The target is a DUF3568 family protein from Methylobacillus sp. MM3: MPLGVTALGVGGSTAVSHTLNGITYRTFTASSGKVKHAALAALNRMEIKIVSTTKQDKTEILNATASGRTIQVQLEPLTSNTTRMRVTATNGGLIYDSATATEIILQTERMMEGSA

The starting binder is a nanobody of 125 residues: QVQLQESGGGLVQPGGSLRLSCAASGFTTDNYIMGWFRQAPGKEREFVAASDPALGTTNYADSVKGRFTISTDNAKNTVYLQMNSLNSGDTAVYYCAAREYYTRGGLTIPLPVYWGQGTQVTVSS

The site lies mostly on strands of the target, taking in Thr54, Gln56, Ile61, Asn63 to Thr65, Arg69 to Gln72, Gln74, Thr88, Thr90, Asn91 and Leu94 to Tyr96, with loop residues Ser67, Gly68, Gly92 and Gly93. Residues are numbered sequentially along each chain, not by an antibody scheme. Nothing here is measured: the structures are predicted, and every binding outcome is inferred from them.

Each trial makes substitutions in the template, meaning the best binder so far. The first template is the starting nanobody, which cannot be placed on the target with confidence.

Trial 1 combines Gly35Leu in CDR1 with Tyr114Phe in CDR3, and the variant is predicted to lose affinity. One substitution adds bulk where there was no side chain, and the other removes a hydroxyl. Neither template nor variant docks reliably, so contacts cannot explain the loss. Both substitutions are dropped.

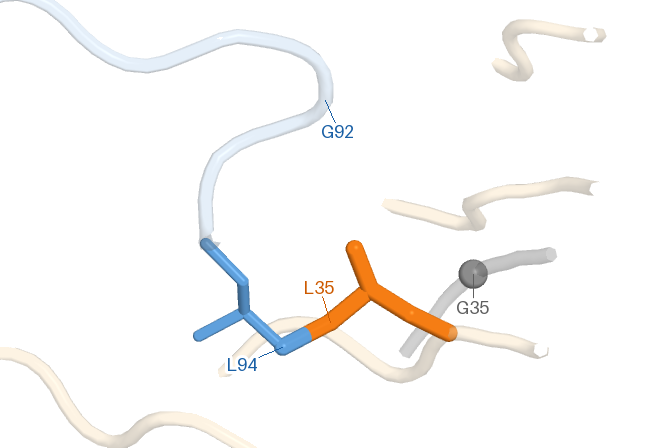
Gly35Leu with target Gly92 and Leu94, showing, as in every close-up, the old side chain in gray, the new in orange and the target's residues in blue. Dashes in these pictures mark polar contacts in a single prediction; the text goes by what most predictions agree on, which may be fewer bonds.

Trial 2 makes Pro110Arg in CDR3, and the variant is predicted to bind the target better. A well-defined pose now appears, in which the arginine lies against target Thr90 and Gly93 and hydrogen-bonds to the Gly93 backbone. Glycine leaves its backbone exposed, which plausibly suits a long side chain carrying hydrogen-bond donors, something proline cannot offer. Arg110 enters the template.

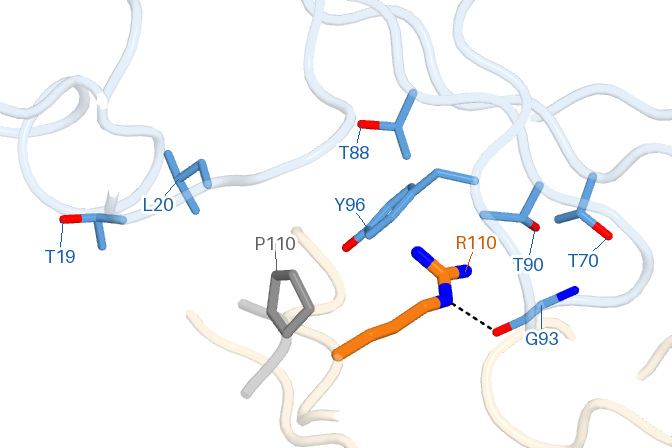
Pro110Arg with target residues including Thr90, Gly93 and Tyr96.

Trial 3 pairs Ile33Thr in CDR1 with Asp52Asn in CDR2. Relative to the template, they greatly weaken the predicted association, and the pose becomes uncertain. In the template, Ile33 rests against target Gly93 and Leu94, while Asp52 only grazes target Thr70, Gly92 and Gly93. A smaller, more polar threonine would cover the leucine less well, but Asp52 loses its charge at the same time, so the effects cannot be separated. Neither is kept.

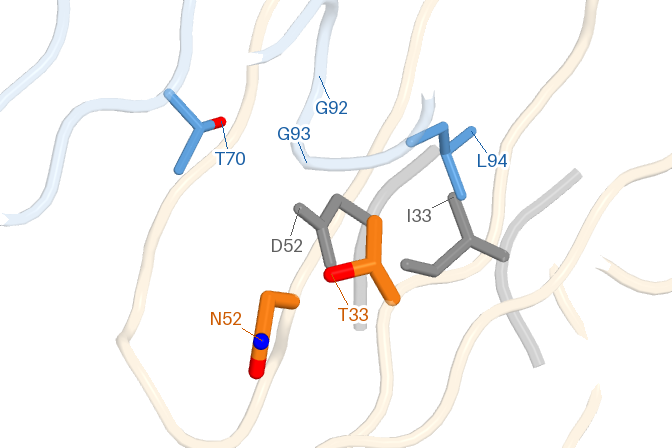
Ile33Thr and Asp52Asn with target Thr70, Gly92, Gly93 and Leu94.

Trial 4 makes Arg99Ser in CDR3, and predicted binding comes out weaker than for the template. Arg99 both lies along target Leu94 and hydrogen-bonds to its backbone, whereas the short serine hardly reaches it. Binder Asn59 also loses contact with target Gly92, and Arg110 with target Thr90. New hydrogen bonds from CDR3 to target Gln72, Gln74 and Tyr96 apparently do not compensate. Arg99 stays.

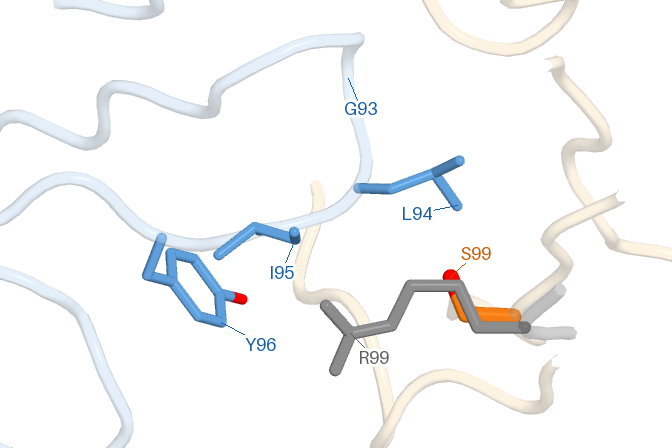
Arg99Ser with target Gly93, Leu94, Ile95 and Tyr96.

Trial 5 combines Gly35Ala with Gly106His in CDR3. The predicted outcome for engagement of the target is a large loss, with no reliable pose remaining. In the template, Gly35 just brushes target Leu94, and the backbone of Gly106 hydrogen-bonds to target Gln56. A methyl group might crowd the leucine, or histidine might disfavor a loop shape open to glycine. The trial cannot tell these apart, and both glycines stay.

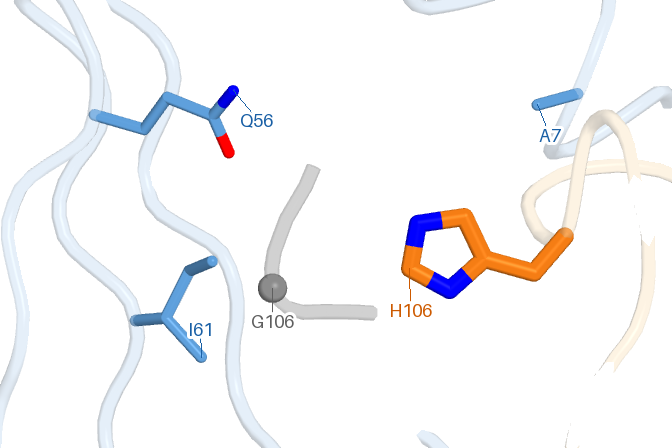
Gly106His with target Ala7, Gln56 and Ile61, the variant laid onto the earlier design's pose.

Trial 6 makes Leu111Gly in CDR3, and the variant gains predicted affinity. Neither residue makes lasting contact with the target, and the neighboring Arg110 actually loses its contact with target Thr90, so the contacts do not explain the gain. Glycine may let the loop adopt a more comfortable shape, but that is conjecture. Gly111 joins Arg110 in the template.

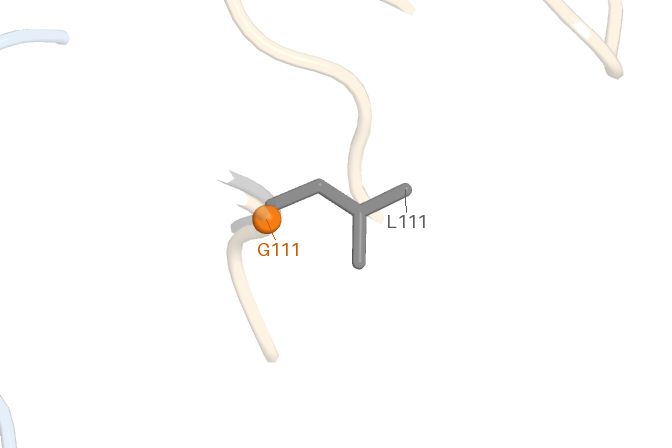
Leu111Gly, with no target residue close enough to be drawn.

Trial 7 makes Thr108Asp in CDR3, and the variant is expected to bind the target worse. The threonine touches target Gln72 lightly, and the aspartate makes no persistent contact. Binder Arg99 gains contact with target Tyr96, but binder Leu55 comes away from target Thr70. A carboxylate is costly to strip of water, which may make it a poor fit beside an uncharged glutamine. The substitution is dropped.

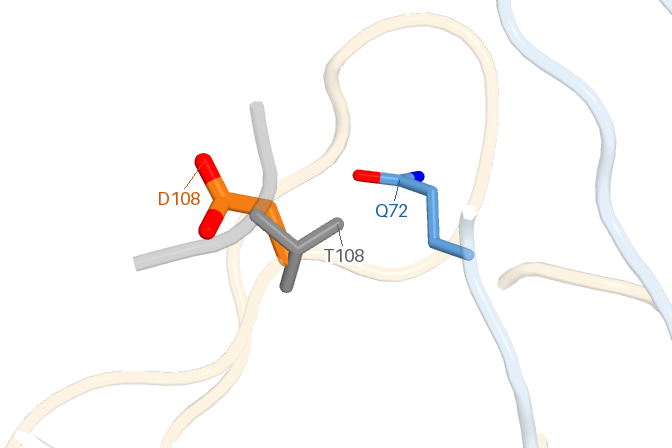
Thr108Asp with target Gln72.

Trial 8 makes Arg99Phe, which greatly weakens the predicted association relative to the template. The variant can no longer be placed with confidence. Phenylalanine might seem a natural partner for target Leu94, but its rigid ring cannot replace arginine's hydrogen bond to that residue's backbone. Taken with the serine result, this suggests that the position needs both reach and a donor. Arg99 is retained.

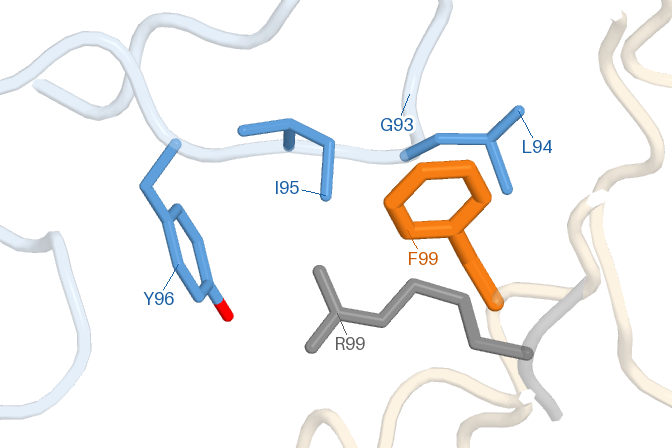
Arg99Phe with target Gly93, Leu94, Ile95 and Tyr96, the variant laid onto the earlier design's pose.

Trial 9 makes Gly35Ile alone, and predicted binding comes out far weaker than for the template. The glycine's light touch on target Leu94 gives way to an uncertain pose. A branched side chain probably fills space that the leucine needs, or disturbs the nanobody's own packing. Crowding would also fit the leucine and alanine variants at position 35, although each of those carries a second substitution. Gly35 stays.

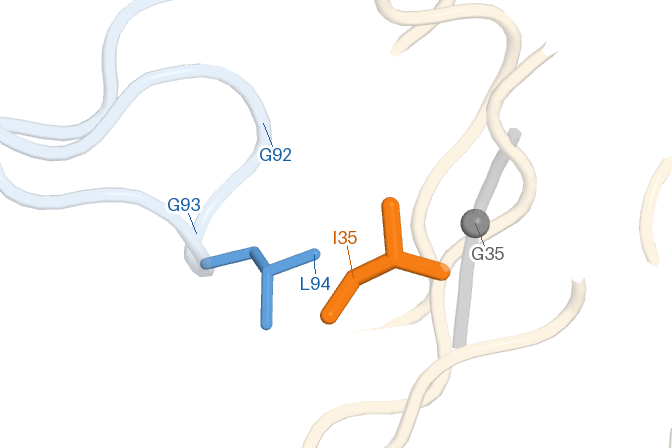
Gly35Ile with target Gly92, Gly93 and Leu94.

Trial 10 makes Leu55Phe in CDR2, and the predicted outcome for engagement is essentially no change. The leucine sits against target Asn63 and Thr70, and the broader ring extends this contact to target Ile71. Elsewhere, the backbone of binder Gly106 gains a hydrogen bond to target Gln72, while binder Asn59 loses one to target Thr70. The gains and the loss may simply cancel. The template keeps Leu55.

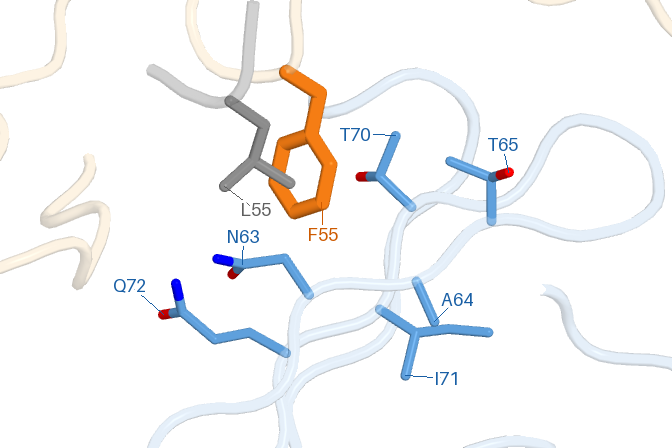
Leu55Phe with target Asn63, Ala64, Thr65, Thr70, Ile71 and Gln72.

Trial 11 pairs Asp52Thr with Ile109Glu in CDR3, and the variant is predicted to lose a great deal of affinity. Position 52 gives up its faint contacts with target Thr70, Gly92 and Gly93, while position 109 has no stable contact before or after. The pose shifts, and binder Leu55 leaves target Asn63 and Thr70. Either substitution could be reshaping a loop, so that the harm appears at other positions. Both are discarded.

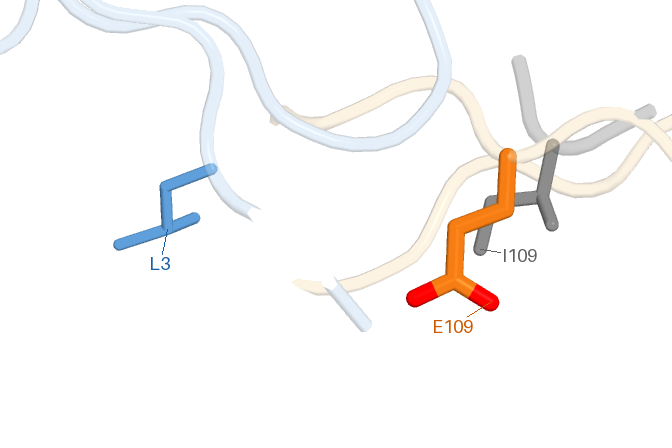
Ile109Glu with target Leu3.

Trial 12 makes Arg99Asn, and the variant is predicted to bind the target much worse. Asparagine can donate hydrogen bonds, but here it only skims target Gly93 and Leu94, and the bond to the Leu94 backbone is gone. The backbones of binder Gly106 and Thr108 gain hydrogen bonds to target Gln72, and Arg110 presses closer to target Gly93, without rescuing the design. Polarity without length seems insufficient, and Arg99 stays.

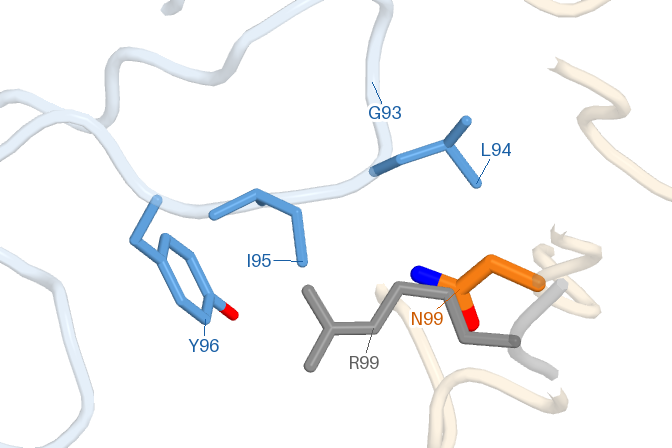
Arg99Asn with target Gly93, Leu94, Ile95 and Tyr96.

Trial 13 makes Arg110Phe, which sharply weakens the modelled association relative to the template. The arginine hydrogen-bonds to the backbone of target Gly93 and leans on target Tyr96. The ring touches both residues but cannot form that bond, and a new one from the backbone of binder Thr108 to target Gln72 does not make up the difference. Covering a polar backbone without satisfying it is a likely cost. Arg110 is retained.

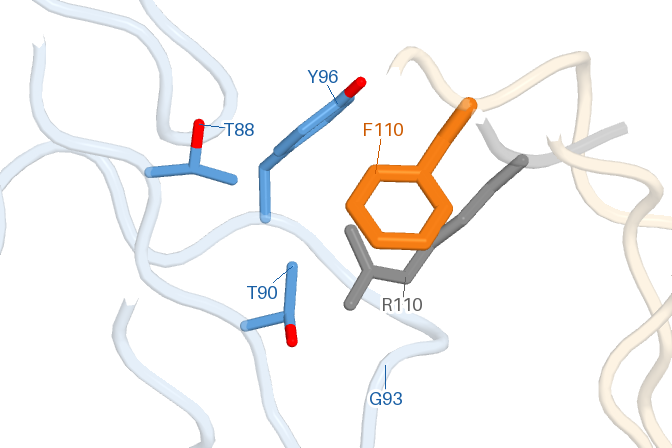
Arg110Phe with target Thr88, Thr90, Gly93 and Tyr96.

Trial 14 combines Asp52Asn with Arg110Pro, and predicted binding comes out weaker than for the template. Asn52 keeps the same light contacts with target Thr70, Gly92 and Gly93. Proline still meets target Tyr96 but loses the hydrogen bond to Gly93. That loss is the likelier cause, given the other results at position 110, although Asp52Asn is never tried alone. Neither substitution is carried forward.

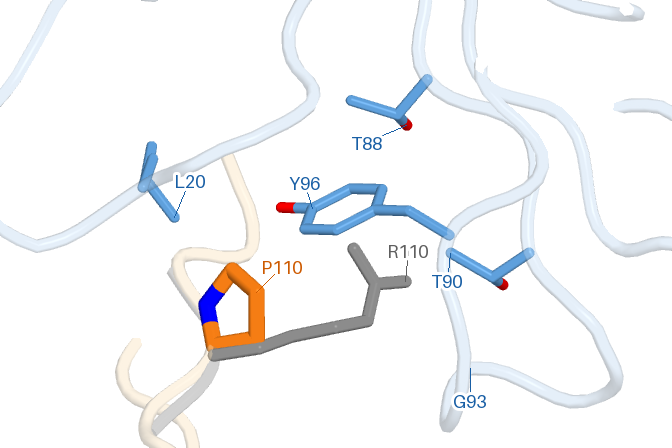
Arg110Pro with target residues including Thr90, Gly93 and Tyr96.

Trial 15 combines Leu55Phe with Thr108Ile, and the predicted outcome for engagement is an improvement. Phe55 spreads beyond the leucine's partners, target Asn63 and Thr70, to Ala64, Thr65, Ile71 and Gln72. Where threonine only grazed Gln72, Ile108 nestles against it and hydrogen-bonds to it through the binder's backbone. As in trial 10, binder Gly106 gains a backbone hydrogen bond to Gln72 and Asn59 loses its bond to Thr70. Arg110 also regains contact with target Thr90.

Leu55Phe alone is neutral on this same template, so Ile108 makes the difference, at least with Phe55 present. A nonpolar side chain may suit the methylene groups of the glutamine, which would also fit the poor result with aspartate. Both substitutions enter the template.

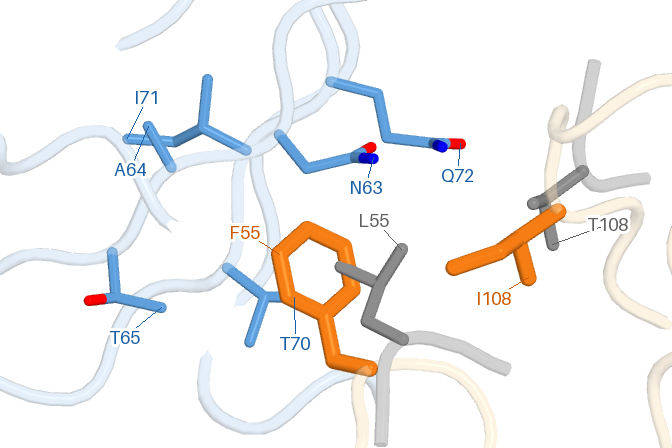
Leu55Phe and Thr108Ile with target Asn63, Ala64, Thr65, Thr70, Ile71 and Gln72.

Trial 16 makes Ala97Val at the base of CDR3, and the variant roughly keeps its predicted affinity. Valine turns a glancing contact with target Leu94 into a firm one, and binder Ala50 now meets that leucine too. The extra contact brings no clear benefit, perhaps because Leu94 is already well covered. Ala97 stays.

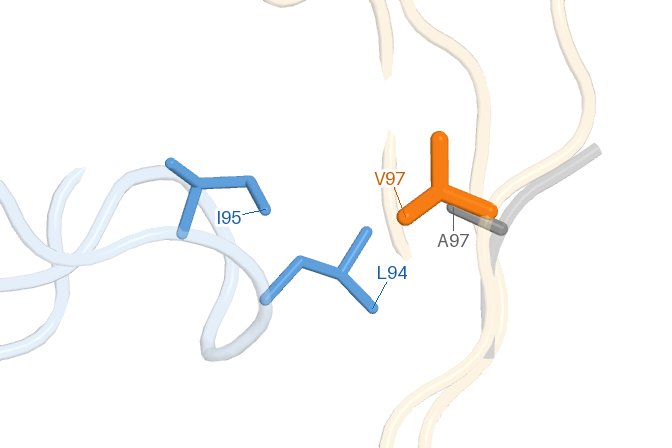
Ala97Val with target Leu94 and Ile95.

Trial 17 makes Arg104Val in CDR3, and the variant is predicted to bind the target about as well. The arginine has no consistent partner on the target, and valine only brushes target Gln56. Unlike the arginines at 99 and 110, this one appears to contribute little. The template is unchanged.

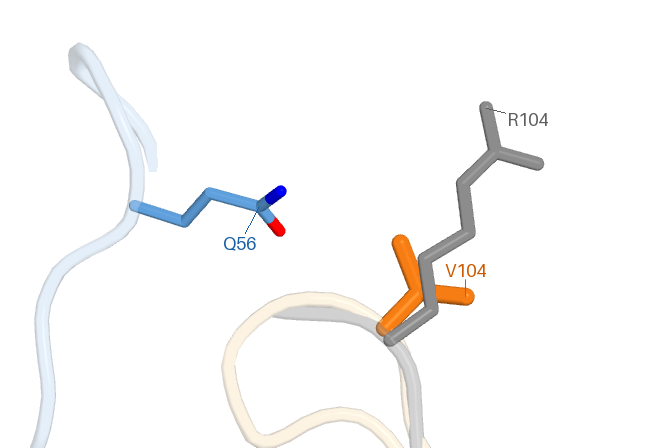
Arg104Val with target Gln56.

The best design is that of trial 15, carrying Leu55Phe, Thr108Ile, Pro110Arg and Leu111Gly. It has a confidently modelled interface and is predicted to bind far better than the starting nanobody: QVQLQESGGGLVQPGGSLRLSCAASGFTTDNYIMGWFRQAPGKEREFVAASDPAFGTTNYADSVKGRFTISTDNAKNTVYLQMNSLNSGDTAVYYCAAREYYTRGGLIIRGPVYWGQGTQVTVSS

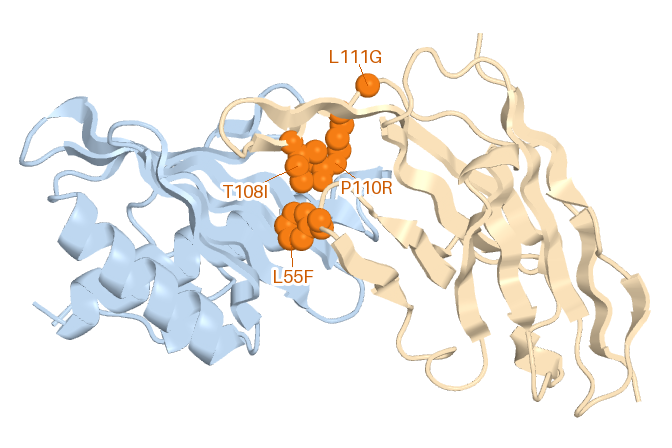
The whole final complex, with the target in pale blue, the binder in pale orange and the side chains that differ from the start as orange spheres.

The predictions favor a binder that grips the target from Gly92 to Tyr96 with both hydrogen bonds and nonpolar contact. Arginines at binder positions 99 and 110 reach the backbones of target Leu94 and Gly93, respectively, and no alternative tried does as well. Around them, binder Ile33 and Phe37 cover target Leu94, while Phe37, Val113 and Trp115 meet target Ile95. Binder Phe47, Ala50 and Asn59 lie against target Gly92. Of these supporting positions only 33 is varied, and never alone, so their roles rest mainly on the modelled structure.

On the neighboring strands, the predictions favor an aromatic ring at binder position 55 together with isoleucine at 108. The backbones of binder Gly106 and Ile108 hydrogen-bond to target Gln72, and Leu107 rests against target Gln74. Glycine is preferred at binder positions 35 and 111, while 97 and 104 tolerate valine.

The predictions argue against bulk at position 35, a negative charge at 108, and short or aromatic replacements for Arg99 and Arg110. New contacts elsewhere do not make up for losing the hydrogen bonds those arginines form with the target's backbone.